# Side-chain replacements in a minibinder against ATP synthase subunit delta

A partner for this largely helical site on ATP synthase subunit delta from Planctomycetota faced a mixed surface, with nonpolar side chains lying beside acidic and basic ones. Covering the nonpolar groups risked stripping water from their charged neighbours, which would then need new partners.

Target sequence: MRVWLSRCDESLRHVFSVGTSMTQQQQPAVRIPSVMEDPSVDSIARVYADALLDAVGKEQQSELISELESFVQDVLPRNAEFQRLLNSAAVSRDDKLSLIERVLGDRGSAVLVNFLKVLARHGRLDILGPICRQVGLQSELRAGRRRVQVVSAIPATPALHKLVQESLSKSLDFTPIVEWSVDESLVGGLRIRVGDTVYDGSLRSRLRQMQQRVEQRSTHEIQSGRDRFSHPEGD

Starting binder, 78 residues in four helices: SEEMKRLVEEFFEDYRDILAALGGLSKEFKELLNELFENLMSDEELQEEFLRAVNEETFREWFKEQIRKIAEKRAKKS

Co-folded model of the target and the binder:
């Protein structure tokens, strides 16, 4: 079974730089004016995540994100009583503030401790998990990085991994974070997903055609003549 | 509506308090935030935009544009 991208690796870099709108926010299904419903947990969590990231300088964000992830994913699960008290409605907000300071005051960064105290003060500790997830997602988006799902029928060789990573990096106007998985039901080639946009074997052929045409023409630059690829259906 | 105002107040104040607690507010930025809040409390259409931006996960882009507009308006008056 031939790997679609390995046969046209040099042709990928131009097509995705022409602004496929695959990173464009989906317009949600039309929200009729009566949809002034309460925001979802993820929407609320994003507001807090944006506030955290806006408050912290870019140079410190990676350390903060790592610390927050470690706190949520490692510290809390290993300290079940601490987690229970933070999430308990029977514990007053002031007592939660004191608990956070007592447990983390010497061990957490000032930024993390203060953030947790704000969440406790506003009664938002129950969505700390969603907030942590949104901090990661928004940080990646702000850095111009996006997750790219690559699915293959059989496990990819290291050479294929490198080729796909390099080809996507050259073709996309963002830095891909490639997530590999295997789906034995896939009939051949690769399935590549960025957001809601799915690319399969036909993408390689289009990338090669674009590259050949650019190389054959004079050097007139046609900025985003690739706008015709902003439509998910292969325009 | 009163429910829209309540949600706007709740989320805006939380956003502001996080920035304040973490050292993210300059004097000029505090003034811009205060004006945005005053605009939000007096303009129902803007409240709808705020809540839509929260629900559609475009809050940060919307927020930056509102701050930019206020800052430009102040610069023209000076």
């Amino acid at each position: 079974m031939r790997v679609w991208l390995s046969r046209c690796d040099e042709s990928l870099r131009h097509v995705f730089s022409v602004g496929t709108s695959m990173t464009q926010q989906q317009q949600p299904a039309v929200r009729i004016p009566s949809v002034m419903e309460d925001p979802s947990v993820d929407s609320i969590a994003r507001v807090y995540a944006d506030a955290l990231l806006d408050a912290v300088g870019k140079e410190q964000q990676s350390e903060l994100i790592s610390e927050l992830e470690s706190f949520v994913q490692d510290v809390l699960p290993r300290n079940a009583e601490f987690q229970r008290l933070l999430n308990s409605a029977a514990v007053s907000r002031d007592d939660k503030l004191s608990l956070i300071e007592r447990v983390l005051g010497d061990r957490g960064s000032a930024v993390l401790v203060n953030f947790l105290k704000v969440l406790a003060r506003h009664g938002r500790l129950d969505i700390l998990g969603p907030i942590c997830r949104q901090v990661g997602l928004q940080s990646e988006l702000r850095a111009g990085r996006r997750r790219v799902q690559v699915v293959s029928a059989i496990p990819a060789t290291p050479a294929l991994h490198k080729l796909v990573q390099e080809s996507l990096s050259k073709s996309l106007d963002f830095t891909p974070i490639v997530e590999w998985s295997v789906d034995e039901s896939l009939v051949g080639g690769l399935r590549i997903r960025v957001g809601d946009t799915v690319y399969d074997g036909s993408l390689r052929s289009r990338l090669r055609q674009m590259q050949q045409r650019v190389e054959q023409r004079s050097t007139h630059e046609i900025q985003s003549g690739r706008d015709r690829f902003s439509h998910p259906e292969g325009d | 509506s009163e429910e829209m105002k309540r949600l706007v107040e709740e989320f805006f104040e939380d956003y502001r308090d996080i920035l304040a607690a973490l050292g993210g507010l300059s004097k000029e930025f505090k003034e811009l935030l205060n004006e945005l809040f005053e605009n939000l409390m007096s303009d129902e259409e803007l409240q709808e935009e705020f809540l839509r931006a929260v629900n559609e996960e475009t809050f940060r882009e919307w927020f930056k544009e509102q701050i930019r507009k206020i800052a430009e308006k102040r610069a023209k008056k000076s």

All structures and effects on binding described here were computed estimates, plausible but not measured. Each mutant was compared with the parent sequence, meaning the best design up to that point. Replacements were always in the binder, and target residues are identified as such.

## Arginine in place of Tyr15, proline in place of Leu22, arginine in place of Phe59

These replacements made the modelled interaction far weaker, and no reliable binding geometry emerged. In helix 1, Tyr15 had lain against target Val47, Asp50 and Ala51, and Leu22 against target Leu52, Val111 and Phe115. Phe59 had only grazed the target. Lost nonpolar packing and a helix-breaking proline were likely causes, although their effects could not be separated.

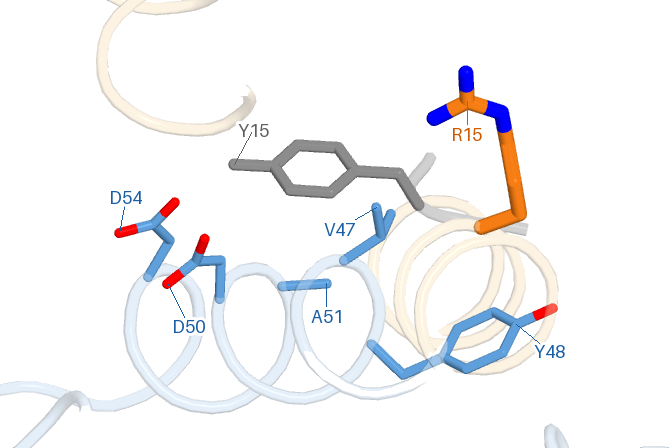
Arginine (orange) in place of Tyr15 (gray), overlaid on the parent pose near target Val47, Asp50, Ala51 and Asp54 (blue). In every panel, a dashed line is a polar contact in that particular model; the discussion ignores those that don't recur across predictions.

## Methionine in place of Arg16, serine in place of Thr58, glutamate in place of Arg60

Predicted binding again fell sharply, leaving the binder's placement uncertain. Of the replaced residues, only Arg60 in helix 4 had made substantial contact, including a salt bridge to target Asp54. Losing that bridge may have contributed.

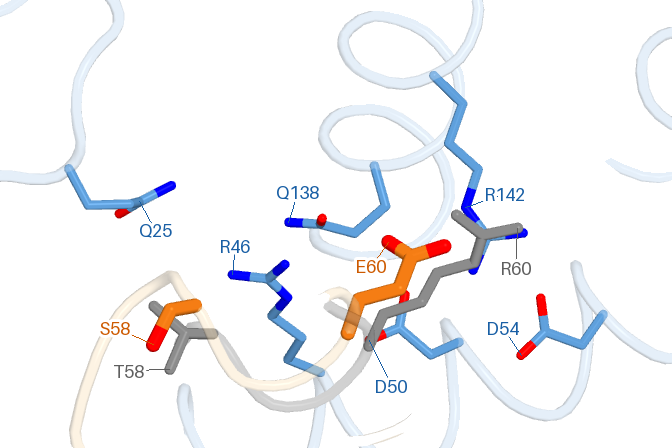
Glutamate in place of Arg60 and serine in place of Thr58, overlaid on the parent pose near target Arg46, Asp50, Asp54 and Arg142.

## Serine in place of Arg60

Serine alone greatly weakened the modelled interaction and gave no dependable pose. This suggested that the starting sequence relied on arginine's reach and charge beside target Asp50 and Asp54.

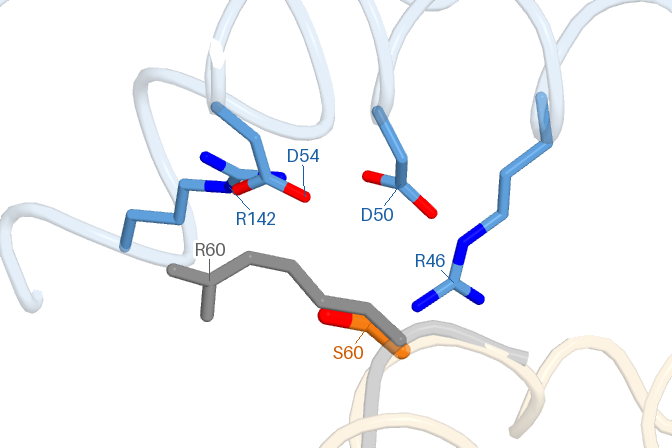
Serine in place of Arg60, overlaid on the parent pose near target Asp50, Asp54 and Arg142.

## Arginine in place of Glu10, glutamine in place of Phe29, serine in place of Arg60

The modelled interaction became far stronger, and this mutant became the parent sequence. Position 10 traded a salt bridge with target Arg124 for a hydrogen bond to the backbone of target His122, while Gln29 in helix 2 met target Phe16. In the shifted pose, Ser60 hydrogen-bonded to target Asp54 and Arg142, and binder Lys64 took over the salt bridge to that aspartate. This rearrangement may explain why serine was now tolerated, but no single replacement could be credited.

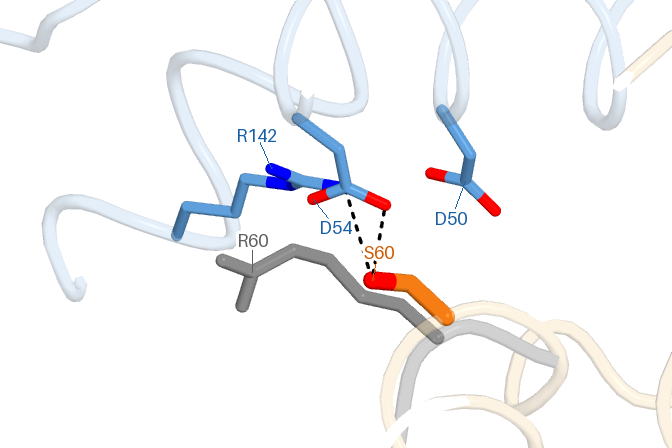
Serine in place of Arg60 near target Asp50, Asp54 and Arg142, with the old binder overlaid on the new pose.

## Isoleucine in place of Phe11

Isoleucine strengthened the predicted interaction and was carried forward. Phenylalanine in helix 1 had touched target Pro39, Ile44 and Val47, whereas isoleucine kept only Ile44. The smaller side chain perhaps let the helix settle differently: binder Arg10 gained a hydrogen bond to the backbone of target Gly123, and binder Asp14 a salt bridge to target Arg124.

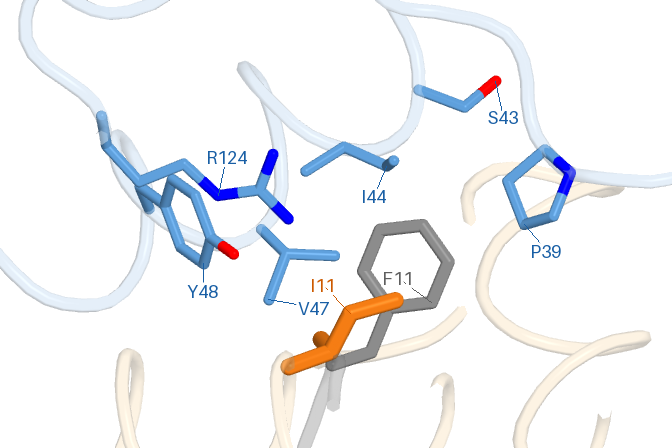
Isoleucine in place of Phe11, near target Pro39, Ile44 and Val47.

## Isoleucine in place of Glu57

With isoleucine in this loop, the modelled interaction was much weaker. Glu57 had held target Arg46 through packing, a salt bridge and a backbone hydrogen bond. Isoleucine merely brushed it, and the missing charge pair probably accounted for much of the loss.

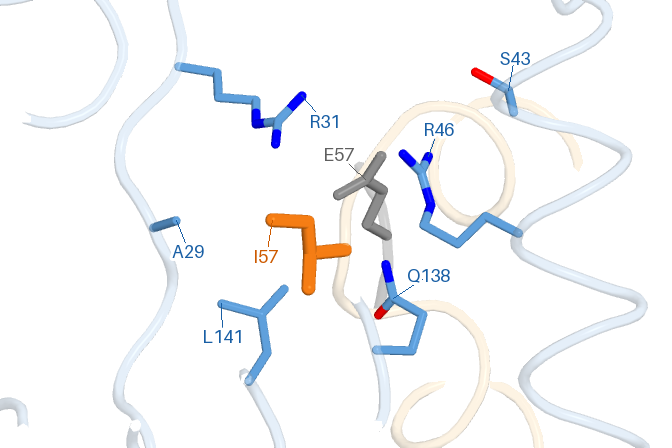
Isoleucine in place of Glu57, near target Arg46, Gln138 and Leu141.

## Tyrosine in place of Ser60

Tyrosine weakened the computed interaction. Ser60 by now made little contact, while the larger ring rested on target Asp54 and hydrogen-bonded to target His14. These added contacts did not explain the decline.

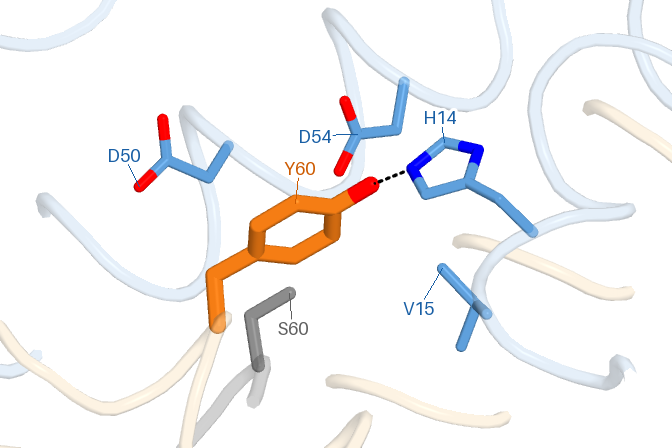
Tyrosine in place of Ser60, near target His14 and Asp54.

## Glutamate in place of Arg10, serine in place of Gly23, arginine in place of Asn55

Predicted strength was essentially unchanged, so the parent sequence stayed. Glu10 recovered its salt bridge to target Arg124 but lacked arginine's hydrogen bonds to the target backbone. Ser23 reached target Cys8, and Arg55 preserved asparagine's contacts with target Glu37 and Pro39. Gains and losses may have cancelled.

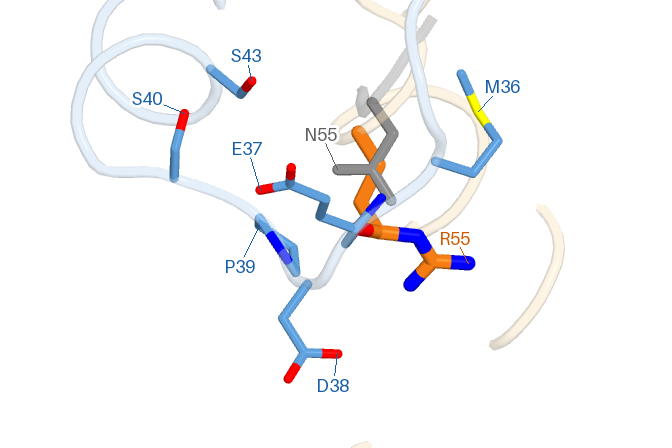
Arginine in place of Asn55, near target Glu37 and Pro39.

## Alanine in place of Glu56

Alanine made no appreciable difference to the modelled interaction and was not retained. Neither side chain at this helix 3 position consistently touched the target.

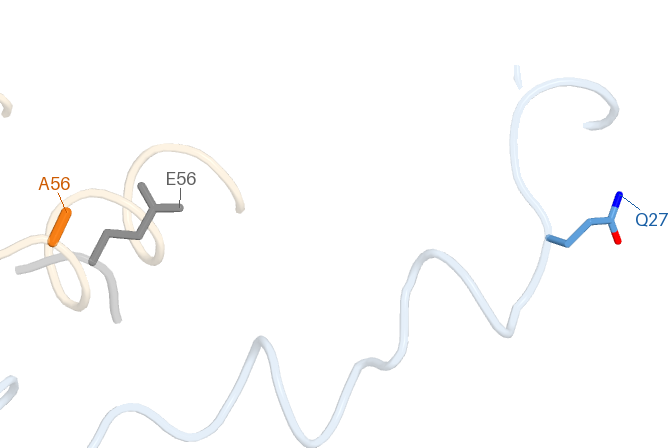
Alanine in place of Glu56, with target Gln27.

## Methionine in place of Leu22, threonine in place of Val54, lysine in place of Asn55

A much weaker modelled interaction resulted. Met22 gained target Ala55 but lost Val56 and Val111. In helix 3, Thr54 and Lys55 both left target Pro39 and formed backbone hydrogen bonds to target Arg46. Poorer nonpolar fit in either region could have been responsible.

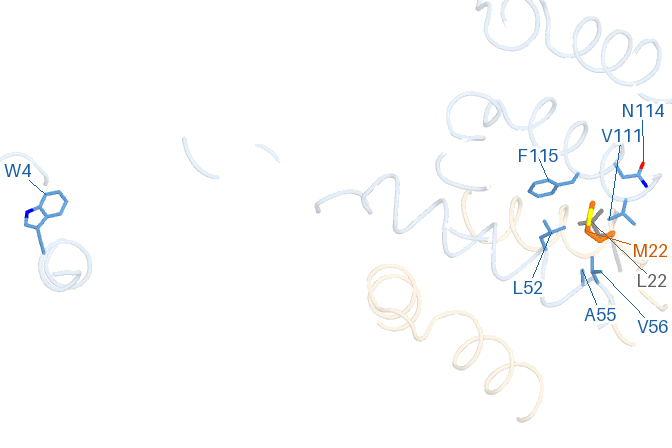
Methionine in place of Leu22, near target Leu52, Val56, Val111 and Phe115.

## Phenylalanine in place of Leu51

The computed interaction held level with phenylalanine, which was not adopted. Its ring lay along the target loop from Met36 to Pro39, which leucine had only skimmed. Covering this partly acidic loop apparently offered little.

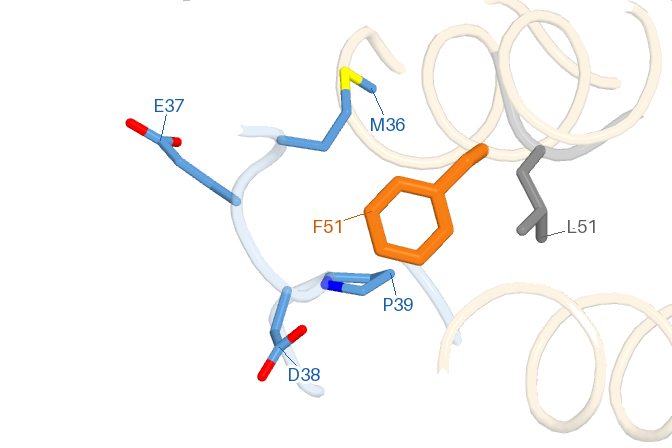
Phenylalanine in place of Leu51, beside target Met36 through Pro39.

## Aspartate in place of Ser60

Aspartate left predicted binding about the same, and serine remained. The carboxylate formed a salt bridge with target Arg142 but approached target Asp50 and Asp54, so repulsion plausibly offset attraction.

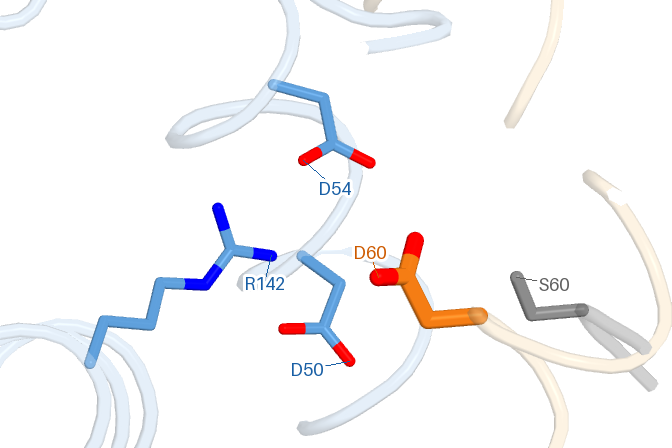
Aspartate in place of Ser60, near target Asp50, Asp54 and Arg142.

## Leucine in place of Tyr15, tyrosine in place of Gln29, aspartate in place of Glu56

This mutant's modelled interaction was far weaker. Tyr15 had spanned target Val47 and Ala51, but leucine reached only the valine. Positions 29 and 56 made no lasting contact before or after, which pointed to the lost ring without excluding effects on the binder's fold.

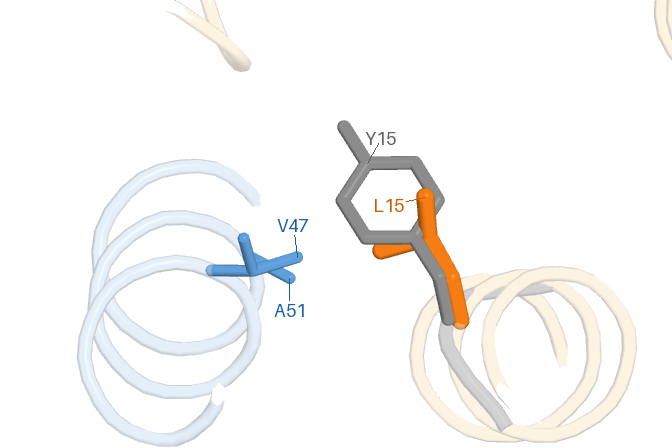
Leucine in place of Tyr15 near target Val47 and Ala51, with the old binder overlaid on the new pose.

## Leucine in place of Ile18, aspartate in place of Asn55, tryptophan in place of Phe63

Together these replacements severely weakened the predicted interaction. Leu18 kept isoleucine's contacts with target Tyr48, Ala51 and Phe115 and added Val118, while binder Trp63 stayed off the interface. Asp55 lost the hold on target Glu37 and Pro39, possibly because that acidic loop repelled it.

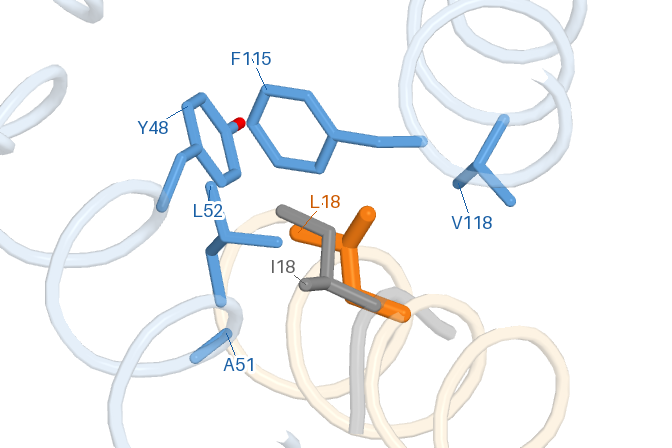
Leucine in place of Ile18, near target Tyr48, Ala51, Phe115 and Val118.

## Tyrosine in place of Gly23

The modelled interaction grew weaker with tyrosine. Where glycine had scarcely made contact, it hydrogen-bonded to the backbone of target Ala51 and Ala55. However, binder Ile18 and Leu19 both lost target Ala51, suggesting that the bulky ring displaced helix 1.

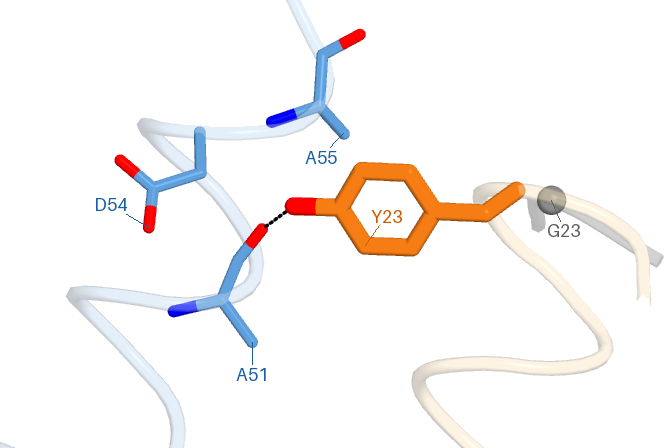
Tyrosine in place of Gly23 near target Ala51, Asp54 and Ala55, with the old binder overlaid on the new pose.

## Tyrosine in place of Asp14, tryptophan in place of Leu33, valine in place of Arg52

Computed binding hardly moved, and the parent sequence was kept. Asp14 had hydrogen-bonded to target Tyr48 and His122 and paired with Arg124. Tyr14 instead packed against those residues and target Ile44, perhaps compensating for the lost polar bonds. Trp33 made no persistent contact, and position 52 moved from target Met36 to Ser34.

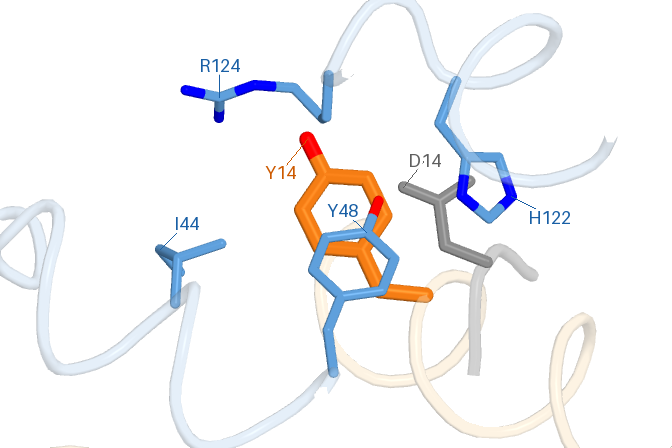
Tyrosine in place of Asp14, near target Ile44, Tyr48, His122 and Arg124.

## What the target asked of a binder

The best design carried arginine in place of Glu10, isoleucine in place of Phe11, glutamine in place of Phe29 and serine in place of Arg60. Its interface was confidently predicted, and its modelled interaction was far stronger than that of the starting binder.

Final sequence: SEEMKRLVERIFEDYRDILAALGGLSKEQKELLNELFENLMSDEELQEEFLRAVNEETFSEWFKEQIRKIAEKRAKKS

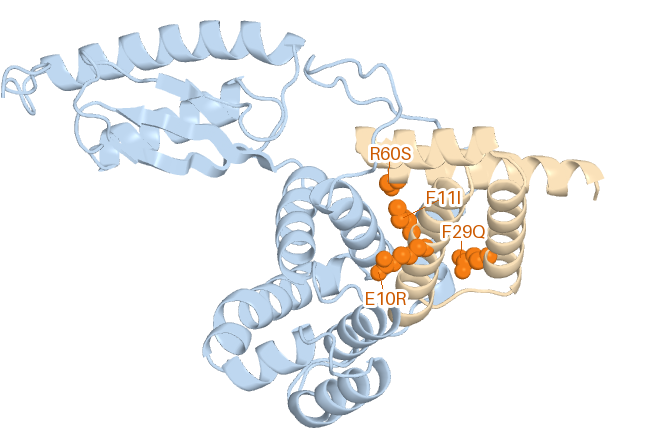
The final complex, with the target pale blue, the binder pale orange and side chains differing from the start as orange spheres.

The predictions favored a nonpolar face on helix 1: isoleucine at 11 against target Ile44, tyrosine at 15 across target Val47 and Ala51, and branched aliphatic residues at 18, 19 and 22 over the patch around target Ala51, Leu52 and Phe115. Binder Arg10, Asp14 and Asp17 supplied hydrogen bonds around target His122, although positions 10 and 14 accepted alternatives in combined mutants. Elsewhere, the favored arrangement set Val54 and a neutral Asn55 against target Pro39, and an acidic Glu57 against target Arg46. Serine at 60 was favored only in the company of other replacements.

The predictions argued against removing the charge at 57 or putting a bulky tyrosine at 23 or 60. Less directly, they also counted against disturbing Tyr15 or Leu22, or placing an acid at 55 beside the target's acidic loop.